# Changing a nanobody against a bacterial ribonuclease P protein

The surface this nanobody covered on the bacterial ribonuclease P protein component ran along one face of a helix, through a short turn, and across neighbouring β-strands to a loop. It mixed hydrophobic side chains with charged and polar ones. Every structure and binding effect described here was predicted by a model, and experiments might tell a different story.

Target sequence: MHNLKTDSDFSFKKENRIKSKNAFQIVYKTGRSVVDSMSVMYVLANDEKNIKIGFAVGKKMGNAVVRNRVKRLMREVFRHRRSELKDSIHIIWVARKKLIAADIYTYDRIFMRLAKRAGILK

Starting nanobody: QVQLQESGGGLVQAGGSLRLSCAASGRTSGIKLMGWFRQAPGTEREFVAAIIVEDGSTYYADSVKGRFTISIDKAKNTVYLQMNSLKPEDTAVYYCAAVVRQGFNNPKLYWGQGTQVTVSS

Folding the sequences together gives this model.
Amino acid sequence: MHNLKTDSDFSFKKENRIKSKNAFQIVYKTGRSVVDSMSVMYVLANDEKNIKIGFAVGKKMGNAVVRNRVKRLMREVFRHRRSELKDSIHIIWVARKKLIAADIYTYDRIFMRLAKRAGILK
Amino acid sequence: QVQLQESGGGLVQAGGSLRLSCAASGRTSGIKLMGWFRQAPGTEREFVAAIIVEDGSTYYADSVKGRFTISIDKAKNTVYLQMNSLKPEDTAVYYCAAVVRQGFNNPKLYWGQGTQVTVSS
């Protein structure tokens, strides 16, 4: 990469991102959660014919370098798997501590397992 | 299964006020949240305000905090948005939103048809 951007929770494609912290809060408060030891996934169905996703990595998980790596891996998995997901959903994917040191293949496996349990695979 | 009907939109001068209403009908027993989003031409729909039915907690976008107040009449399944100190930037179609539990734990977000708010300078 010749020009590495500083990441934020909303640096993914505009059409796929949750726009605000209050929109995040709606999914947290009202969505359905599926949980394992490495992450949590919240889902909220809608009629919008799109997919919106947010990624959450708490400050307790590490410094900015660590948190940015985790978010980057989470975004890469979503990009790879997006075509396998139902549309008309909002997703929040929350990293837990055990996910921090994992490789991309583990991120992918956990994402797909939680997506299956949440009923959002095509 | 849930229908949302907005009212109260219109044309207003900058600095003025409007009150939006949204009545929910149909299967309303599982409503968890009601709120408002808005969409201006050429932009994406953005969050404005929401209220959690169970405990009355409210949430506001930073751009409207202090100017807009959300409230709910639970008996009527009707949410209100009092909009004060309106600015031209508040011009948008305002959409009512409700999150409704379907069955045991299957929440879904529903939208109203939208009501136009136009704030002239």
């Amino acid at each position: 990469m010749h020009n590495l951007k500083t990441d934020s929770d909303f640096s993914f494609k505009k059409e796929n991102r949750i726009k605000s912290k209050n929109a995040f809060q709606i999914v947290y408060k009202t969505g359905r959660s599926v949980v394992d030891s490495m992450s949590v996934m919240y889902v909220l169905a809608n009629d919008e014919k799109n997919i919106k996703i947010g990624f959450a990595v708490g400050k307790k998980m590490g410094n900015a370098v660590v948190r940015n790596r985790v978010k980057r891996l989470m975004r890469e998995v979503f990009r790879h798997r997006r075509s396998e997901l139902k549309d008309s959903i909002h997703i929040i994917w929350v990293a837990r501590k055990k996910l921090i040191a994992a490789d991309i293949y583990t991120y992918d496996r956990i994402f797909m397992r939680l997506a299956k349990r949440a009923g959002i695979l095509k | 299964q849930v229908q949302l009907q907005e009212s109260g939109g219109g044309l207003v001068q900058a600095g003025g006020s409007l009150r939006l209403s949204c009545a929910a009908s149909g299967r309303t027993s599982g409503i968890k949240l009601m709120g408002w989003f808005r969409q201006a031409p050429g932009t994406e729909r953005e969050f404005v305000a929401a209220i959690i039915v169970e405990d009355g907690s409210t949430y506001y976008a930073d751009s409207v905090k202090g100017r807009f107040t959300i409230s709910i009449d639970k008996a009527k399944n009707t949410v209100y948005l009092q909009m004060n100190s309106l600015k031209p930037e508040d011009t948008a179609v305002y959409y009512c939103a409700a999150v409704v539990r379907q069955g045991f734990n299957n929440p879904k977000l529903y939208w109203g048809q939208g009501t136009q708010v136009t704030v002239s300078s």

Residues are numbered sequentially along each chain, without an antibody numbering scheme.

At the start, the binder's Leu33 (CDR1), Tyr59 (CDR2), Phe37 and Phe47 (both framework) lay against the target helix, which presented Asn22, Gln25, Ile26 and Thr30. CDR3 reached the target's Arg32 and the stretch from Leu44 to Asp47. Each candidate was built on the current lead, meaning the best design up to that point, and compared with it.

## Candidate 1: N105D

N105D was predicted to be harmless, with no clear benefit either. The binder's Asn105, in CDR3, had rested against the target's Arg32. An aspartate might have paired with that positive charge, but it made no steady contact.

Instead, the binder's Asn106 settled against target Arg32 and Val43, and its Asp62 formed a salt bridge with target Lys21, while its Pro107 lost touch with target Thr30. These shifts may have cancelled out. The starting design remained the lead.

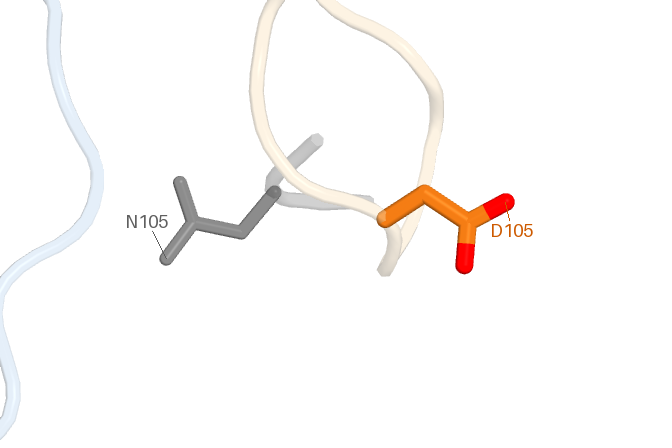
N105D with the old binder laid onto the new pose, the old side chain in gray and the new one in orange; target residues, blue in these close-ups, are too distant to be drawn here. Each close-up shows one of several predicted models, with close polar atoms joined by dashes; a bond that most other predictions lack is treated as absent in the text.

## Candidate 2: F104N/N106L

Predicted affinity was higher with F104N/N106L. Neither CDR3 position had held a steady contact in the lead. Now Asn104 made a backbone hydrogen bond to the target's Arg32, and Leu106 lay across target Arg32, Val43 and Ala45.

Leucine plausibly suited this patch because valine, alanine and the aliphatic stem of arginine together offer a nonpolar surface, although the two changes were not tested separately here. The binder's Tyr59 also reached target Lys29, while contacts from its Lys32, Tyr60 and Asn105 faded. This candidate became the current lead.

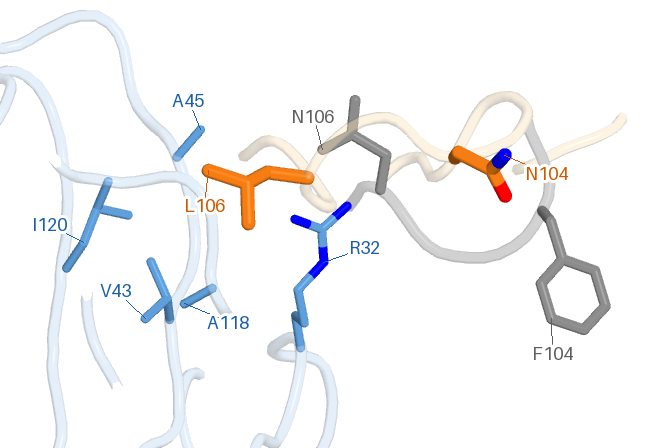
N106L and F104N, with target Arg32, Val43, Ala45, Ala118 and Ile120.

## Candidate 3: N105Y/P107F

N105Y/P107F gave a large predicted loss, and the complex could not be modelled with confidence. In the lead, the binder's Asn105 only grazed target Arg32. Its Pro107, however, sat against target Thr30 and Gly31 and shared a backbone hydrogen bond with Ala45.

Replacing a compact, rigid proline with phenylalanine could have crowded that spot or loosened CDR3, but the new tyrosine may also have contributed. Both changes were dropped.

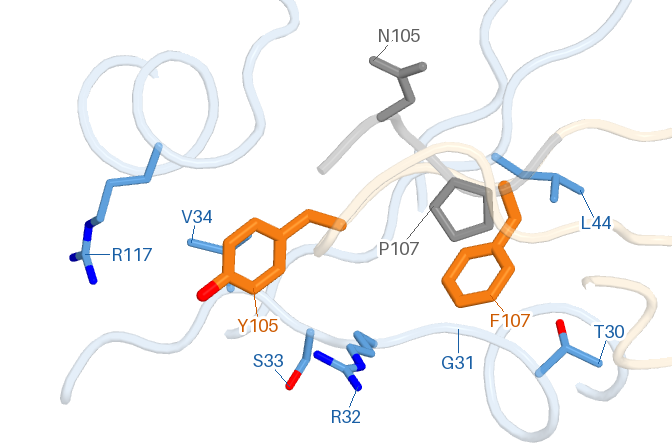
P107F and N105Y, with target residues including Thr30, Gly31, Arg32 and Leu44.

## Candidate 4: N105D

On the newer lead, N105D left predicted affinity about the same. Asparagine and aspartate both merely brushed the target's Arg32, and no salt bridge appeared. A nearby opposite charge apparently offered little without the geometry to pair with it. The lead was unchanged.

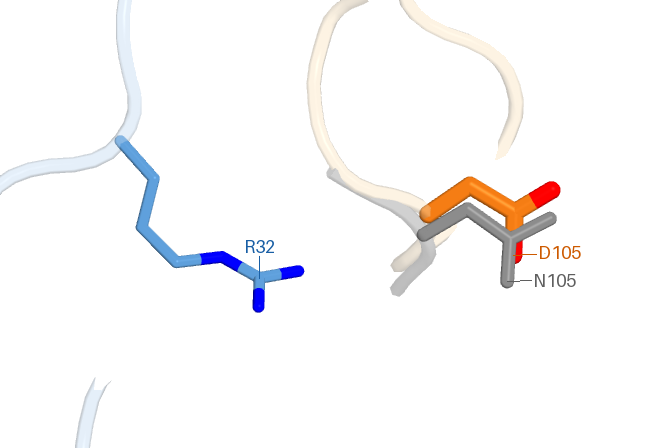
N105D beside target Arg32.

## Candidate 5: L109M

L109M was predicted to boost binding. The binder's Leu109, in CDR3, had been held by a main-chain hydrogen bond to the target's Ala45. Methionine kept that bond and added a side-chain contact with Ile26 on the target helix.

Its longer, unbranched side chain probably reached hydrophobic surface that leucine missed, letting one residue engage both strand and helix. Although the binder's Tyr59 slipped away from target Lys29, Met109 was carried forward.

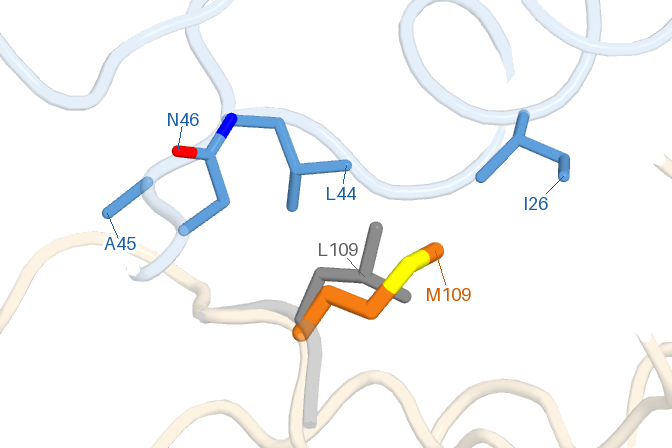
L109M, with target Ile26, Leu44, Ala45 and Asn46.

## Candidate 6: Y59W/R101K/N105D

The Y59W/R101K/N105D candidate was expected to be a stronger binder. In CDR2, Tyr59 had made only glancing contact with target Asn22, Gln25 and Lys29. Tryptophan lay against Gln25, Ile26 and Lys29, and the binder's Ile52 joined it on Lys29.

In CDR3, position 101 had no steady contact as either arginine or lysine, and position 105 still only skimmed target Arg32. The broad indole ring, able to cover successive helical turns, was therefore the likeliest source of the gain, though Y59W was not isolated. All three changes entered the current lead.

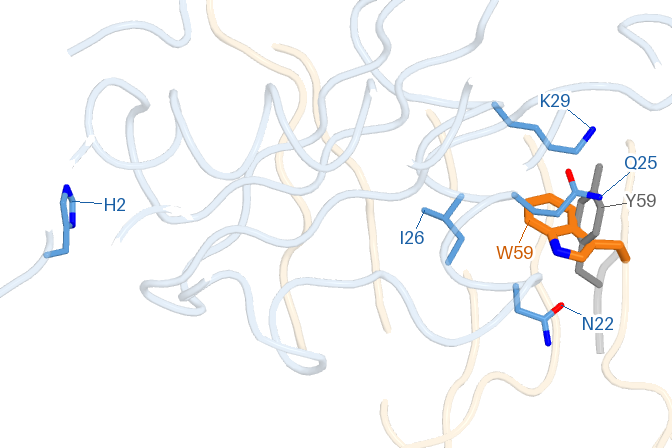
Y59W, with target His2, Asn22, Gln25, Ile26 and Lys29.

## Candidate 7: K32R/D105S/P107D

K32R/D105S/P107D was predicted to be very harmful. The binder's new Arg32, in CDR1, actually gained contact, leaning on target Thr30 and hydrogen bonding to its backbone. Ser105 stayed as peripheral as the aspartate had been.

Asp107 kept the backbone bond to target Ala45 but lost proline's packing against Thr30, Gly31 and Arg32. Next door, the binder's Lys108 still touched target Asp47 but no longer formed a salt bridge. The loss of the proline ring looked the most likely cause, though it was one change among three. None was kept.

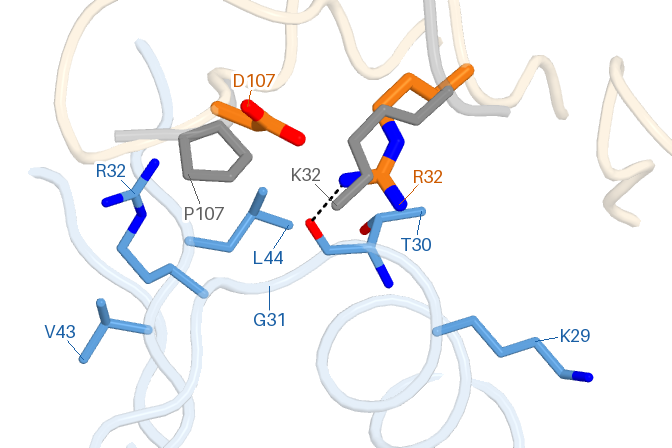
P107D and K32R, with target Lys29, Thr30, Gly31, Arg32, Val43 and Leu44.

## Candidate 8: P107F/K108I

Predicted affinity was far lower for P107F/K108I, and no reliable pose emerged. The pair removed the binder's proline from the turn around target Gly31. It also removed Lys108, which had lain along target Ala45 and Asn46 and paired with Asp47.

Isoleucine cannot make that salt bridge, and phenylalanine is much bulkier than proline. Either could have unsettled CDR3, so the lead stayed as it was.

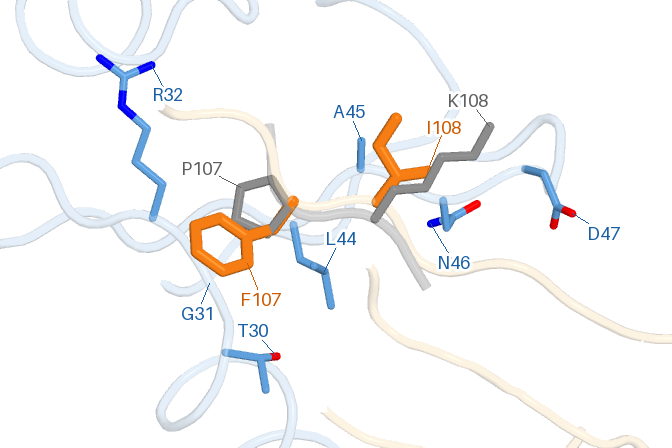
P107F and K108I, with target Thr30 to Arg32 and Leu44 to Asp47.

## Candidate 9: L33I/W59F/L106R

L33I/W59F/L106R was predicted to diminish binding sharply. The changes fell on three binder contacts at once: Leu33 on target Thr30, Trp59 on the target helix, and Leu106 on the strand patch.

Arginine at 106 would have brought a positive charge onto a largely nonpolar surface beside the target's own Arg32. With no trustworthy pose, however, the blame could not be divided. The candidate was set aside.

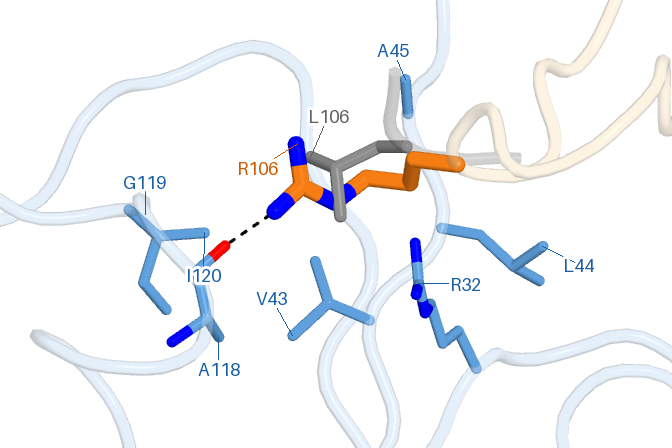
L106R, with target residues including Arg32, Val43, Ala45 and Ile120.

## Candidate 10: W59F/L106N/M109R

W59F/L106N/M109R produced a predicted loss. The binder's Phe59 kept target Gln25 and Lys29 but missed Ile26. Asn106 held on to target Arg32 and Val43 and hydrogen bonded to the backbone of Ala118, but gave up Ala45. Arg109 retained its backbone bond to target Ala45 and gained a salt bridge to Glu48, while also losing Ile26.

The binder's Asn104 lost its hydrogen bond, and its Lys32 regained target Thr30. Taken together, the new polar interactions seemed a poor exchange for hydrophobic packing, and the changes were not adopted.

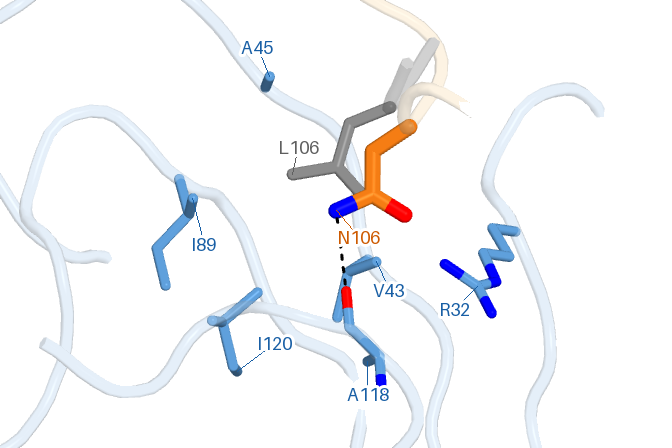
L106N, with target Arg32, Val43, Ala45, Ile89, Ala118 and Ile120.

## Candidate 11: L106K

With L106K alone, the nanobody was expected to be a much weaker binder. Leucine had covered target Arg32, Val43 and Ala45, whereas lysine only grazed Arg32. New contacts from binder Lys32 to target Thr30 and from binder Pro107 to target Leu44 did not compensate.

This single change showed that position 106 mattered in the model. A charged amine probably resisted burial on the nonpolar patch, and the target's Arg32 may have repelled it. Leu106 was retained.

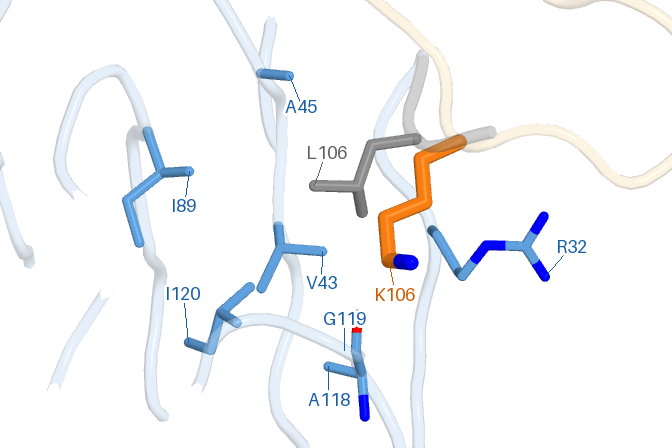
L106K, with target residues including Arg32, Val43, Ala45 and Ile89.

## Candidate 12: I52M/V99P/L106R

For I52M/V99P/L106R the predicted loss was large, and the binder could not be placed with confidence. In the lead, its Ile52 had touched target Lys29, and its Val99, at the base of CDR3, had bridged target Thr30 and Leu44.

Proline at 99 could have distorted the backbone, and arginine at 106 brought the same charge as the lysine in candidate 11. The separate effects were unresolved, and the lead held.

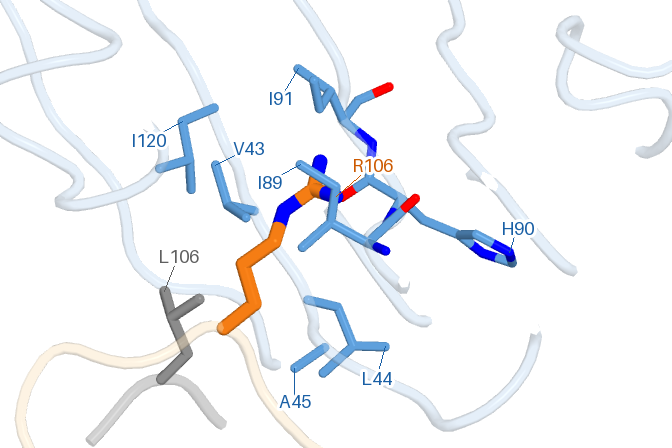
L106R with the variant laid onto the earlier design's pose, near target residues including Val43, Leu44, Ala45 and Ile89.

## Candidate 13: L33I/W59F

Combining L33I/W59F was predicted to be strongly harmful. The binder's Ile33 still met target Thr30, as leucine had. Its Phe59 reached target Gln25 and Lys29 but not Ile26, and its Met109 lost Ile26 too.

Reduced coverage of that hydrophobic helix residue was one possible reason, but the pair could not show which change was responsible. Neither was carried forward.

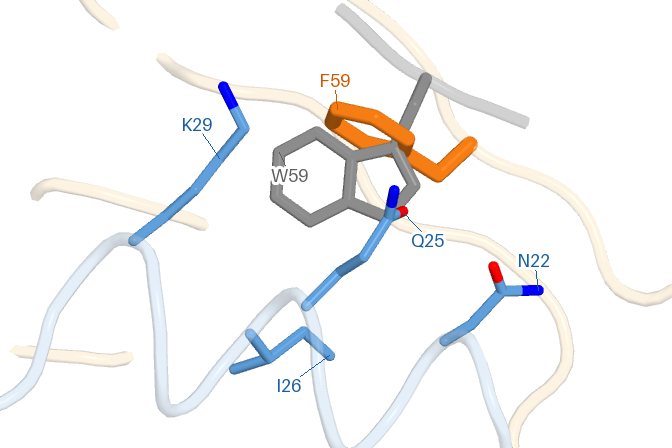
W59F, with target Asn22, Gln25, Ile26 and Lys29.

## Candidate 14: L33N/D105E

L33N/D105E left predicted affinity much lower. The binder's Asn33 remained against target Thr30, and Glu105 gained a backbone hydrogen bond to target Arg32. The only contact lost was between binder Pro107 and target Thr30.

Such small shifts did not explain so large a drop. Asparagine may have filled leucine's space poorly, but the glutamate could not be ruled out. The lead stayed in place.

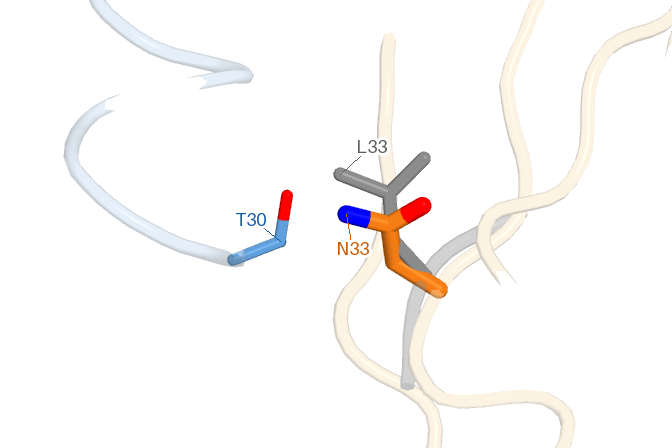
L33N beside target Thr30.

## Candidate 15: L33I

By itself, L33I was predicted to diminish binding greatly. Isoleucine kept the contact with target Thr30 and added Lys29. The binder's Met109 picked up target Leu44, while its Pro107 lost target Arg32.

The contacts offered no clear explanation. Since isoleucine is as hydrophobic as leucine, shape was the likelier issue: branching next to the backbone may have disturbed how CDR1 packed. The result also meant that candidates 9 and 13 could not establish a cost for W59F. Leu33 was kept.

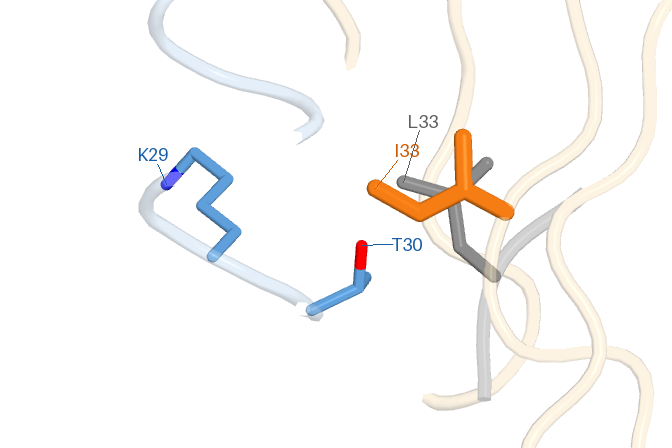
L33I, with target Lys29 and Thr30.

## Candidate 16: L33Q/I52W/V99Y

The L33Q/I52W/V99Y candidate was expected to be a far weaker binder, and its pose was uncertain. The binder's Leu33, Ile52 and Val99 had clustered around target Lys29 and Thr30, with Val99 also touching Leu44.

Two large aromatic rings and a polar glutamine may have overfilled or mismatched this area, although no single change could be blamed. All three were discarded.

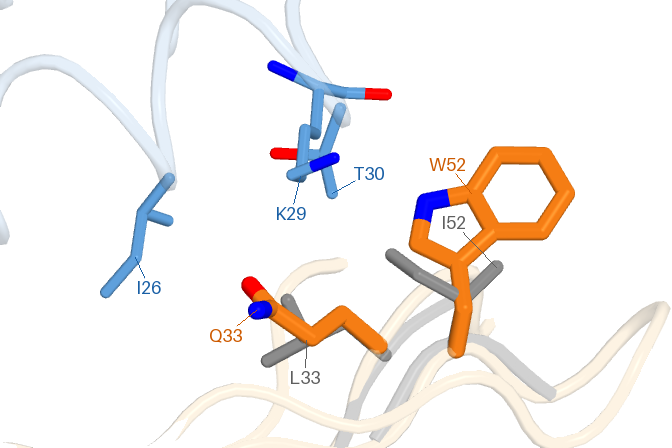
I52W and L33Q with the variant laid onto the earlier design's pose, near target Ile26, Lys29 and Thr30.

## The best design

Candidate 6 was the best overall, carrying Y59W/R101K/F104N/N105D/N106L/L109M relative to the start. Its predicted affinity was far higher than the starting nanobody's, and its interface was modelled with confidence.

Final sequence: QVQLQESGGGLVQAGGSLRLSCAASGRTSGIKLMGWFRQAPGTEREFVAAIIVEDGSTWYADSVKGRFTISIDKAKNTVYLQMNSLKPEDTAVYYCAAVVKQGNDLPKMYWGQGTQVTVSS

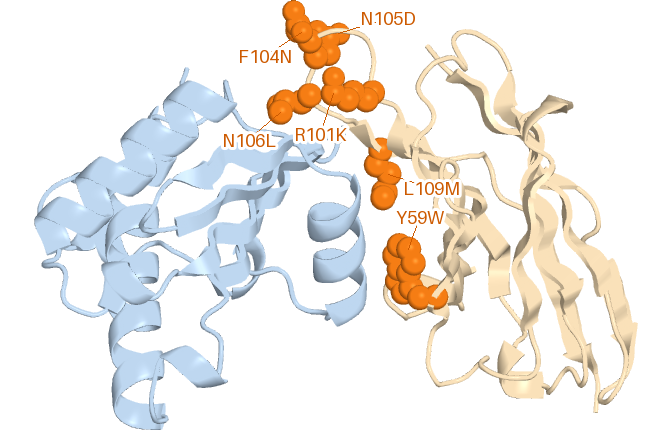
The whole final complex, with the target in pale blue, the binder in pale orange and the side chains that differ from the start as orange spheres.

## What this target wants from a binder

The predictions favored hydrophobic coverage of both the helix and the strands. On the helix, target Ile26 was surrounded by the binder's Phe37, Phe47, Trp59 and Met109. A long, flexible nonpolar side chain at 109 helped on its own, and a broad aromatic ring at 59 probably did too. On the strands, leucine at 106 suited target Arg32, Val43 and Ala45. Leucine at 33 was preferred against target Thr30, where even its isomer brought a large predicted loss.

The favored CDR3 also kept Pro107 against the target's turn, Lys108 paired with target Asp47, and backbone hydrogen bonds from 107 and 109 to target Ala45 and from 104 to target Arg32. Compact aliphatic residues at 52 and 99 completed the packing. These side chains were only changed in combinations, so their individual importance was less certain. Position 105 accepted asparagine or aspartate equally, and 101 made no steady contact.

The predictions argued most clearly against a positive charge at 106 and against replacing Leu33. More tentatively, they disfavored replacing Pro107, crowding target Lys29 and Thr30 with bulky rings at 52 and 99, and trading hydrophobic packing for extra hydrogen bonds or salt bridges.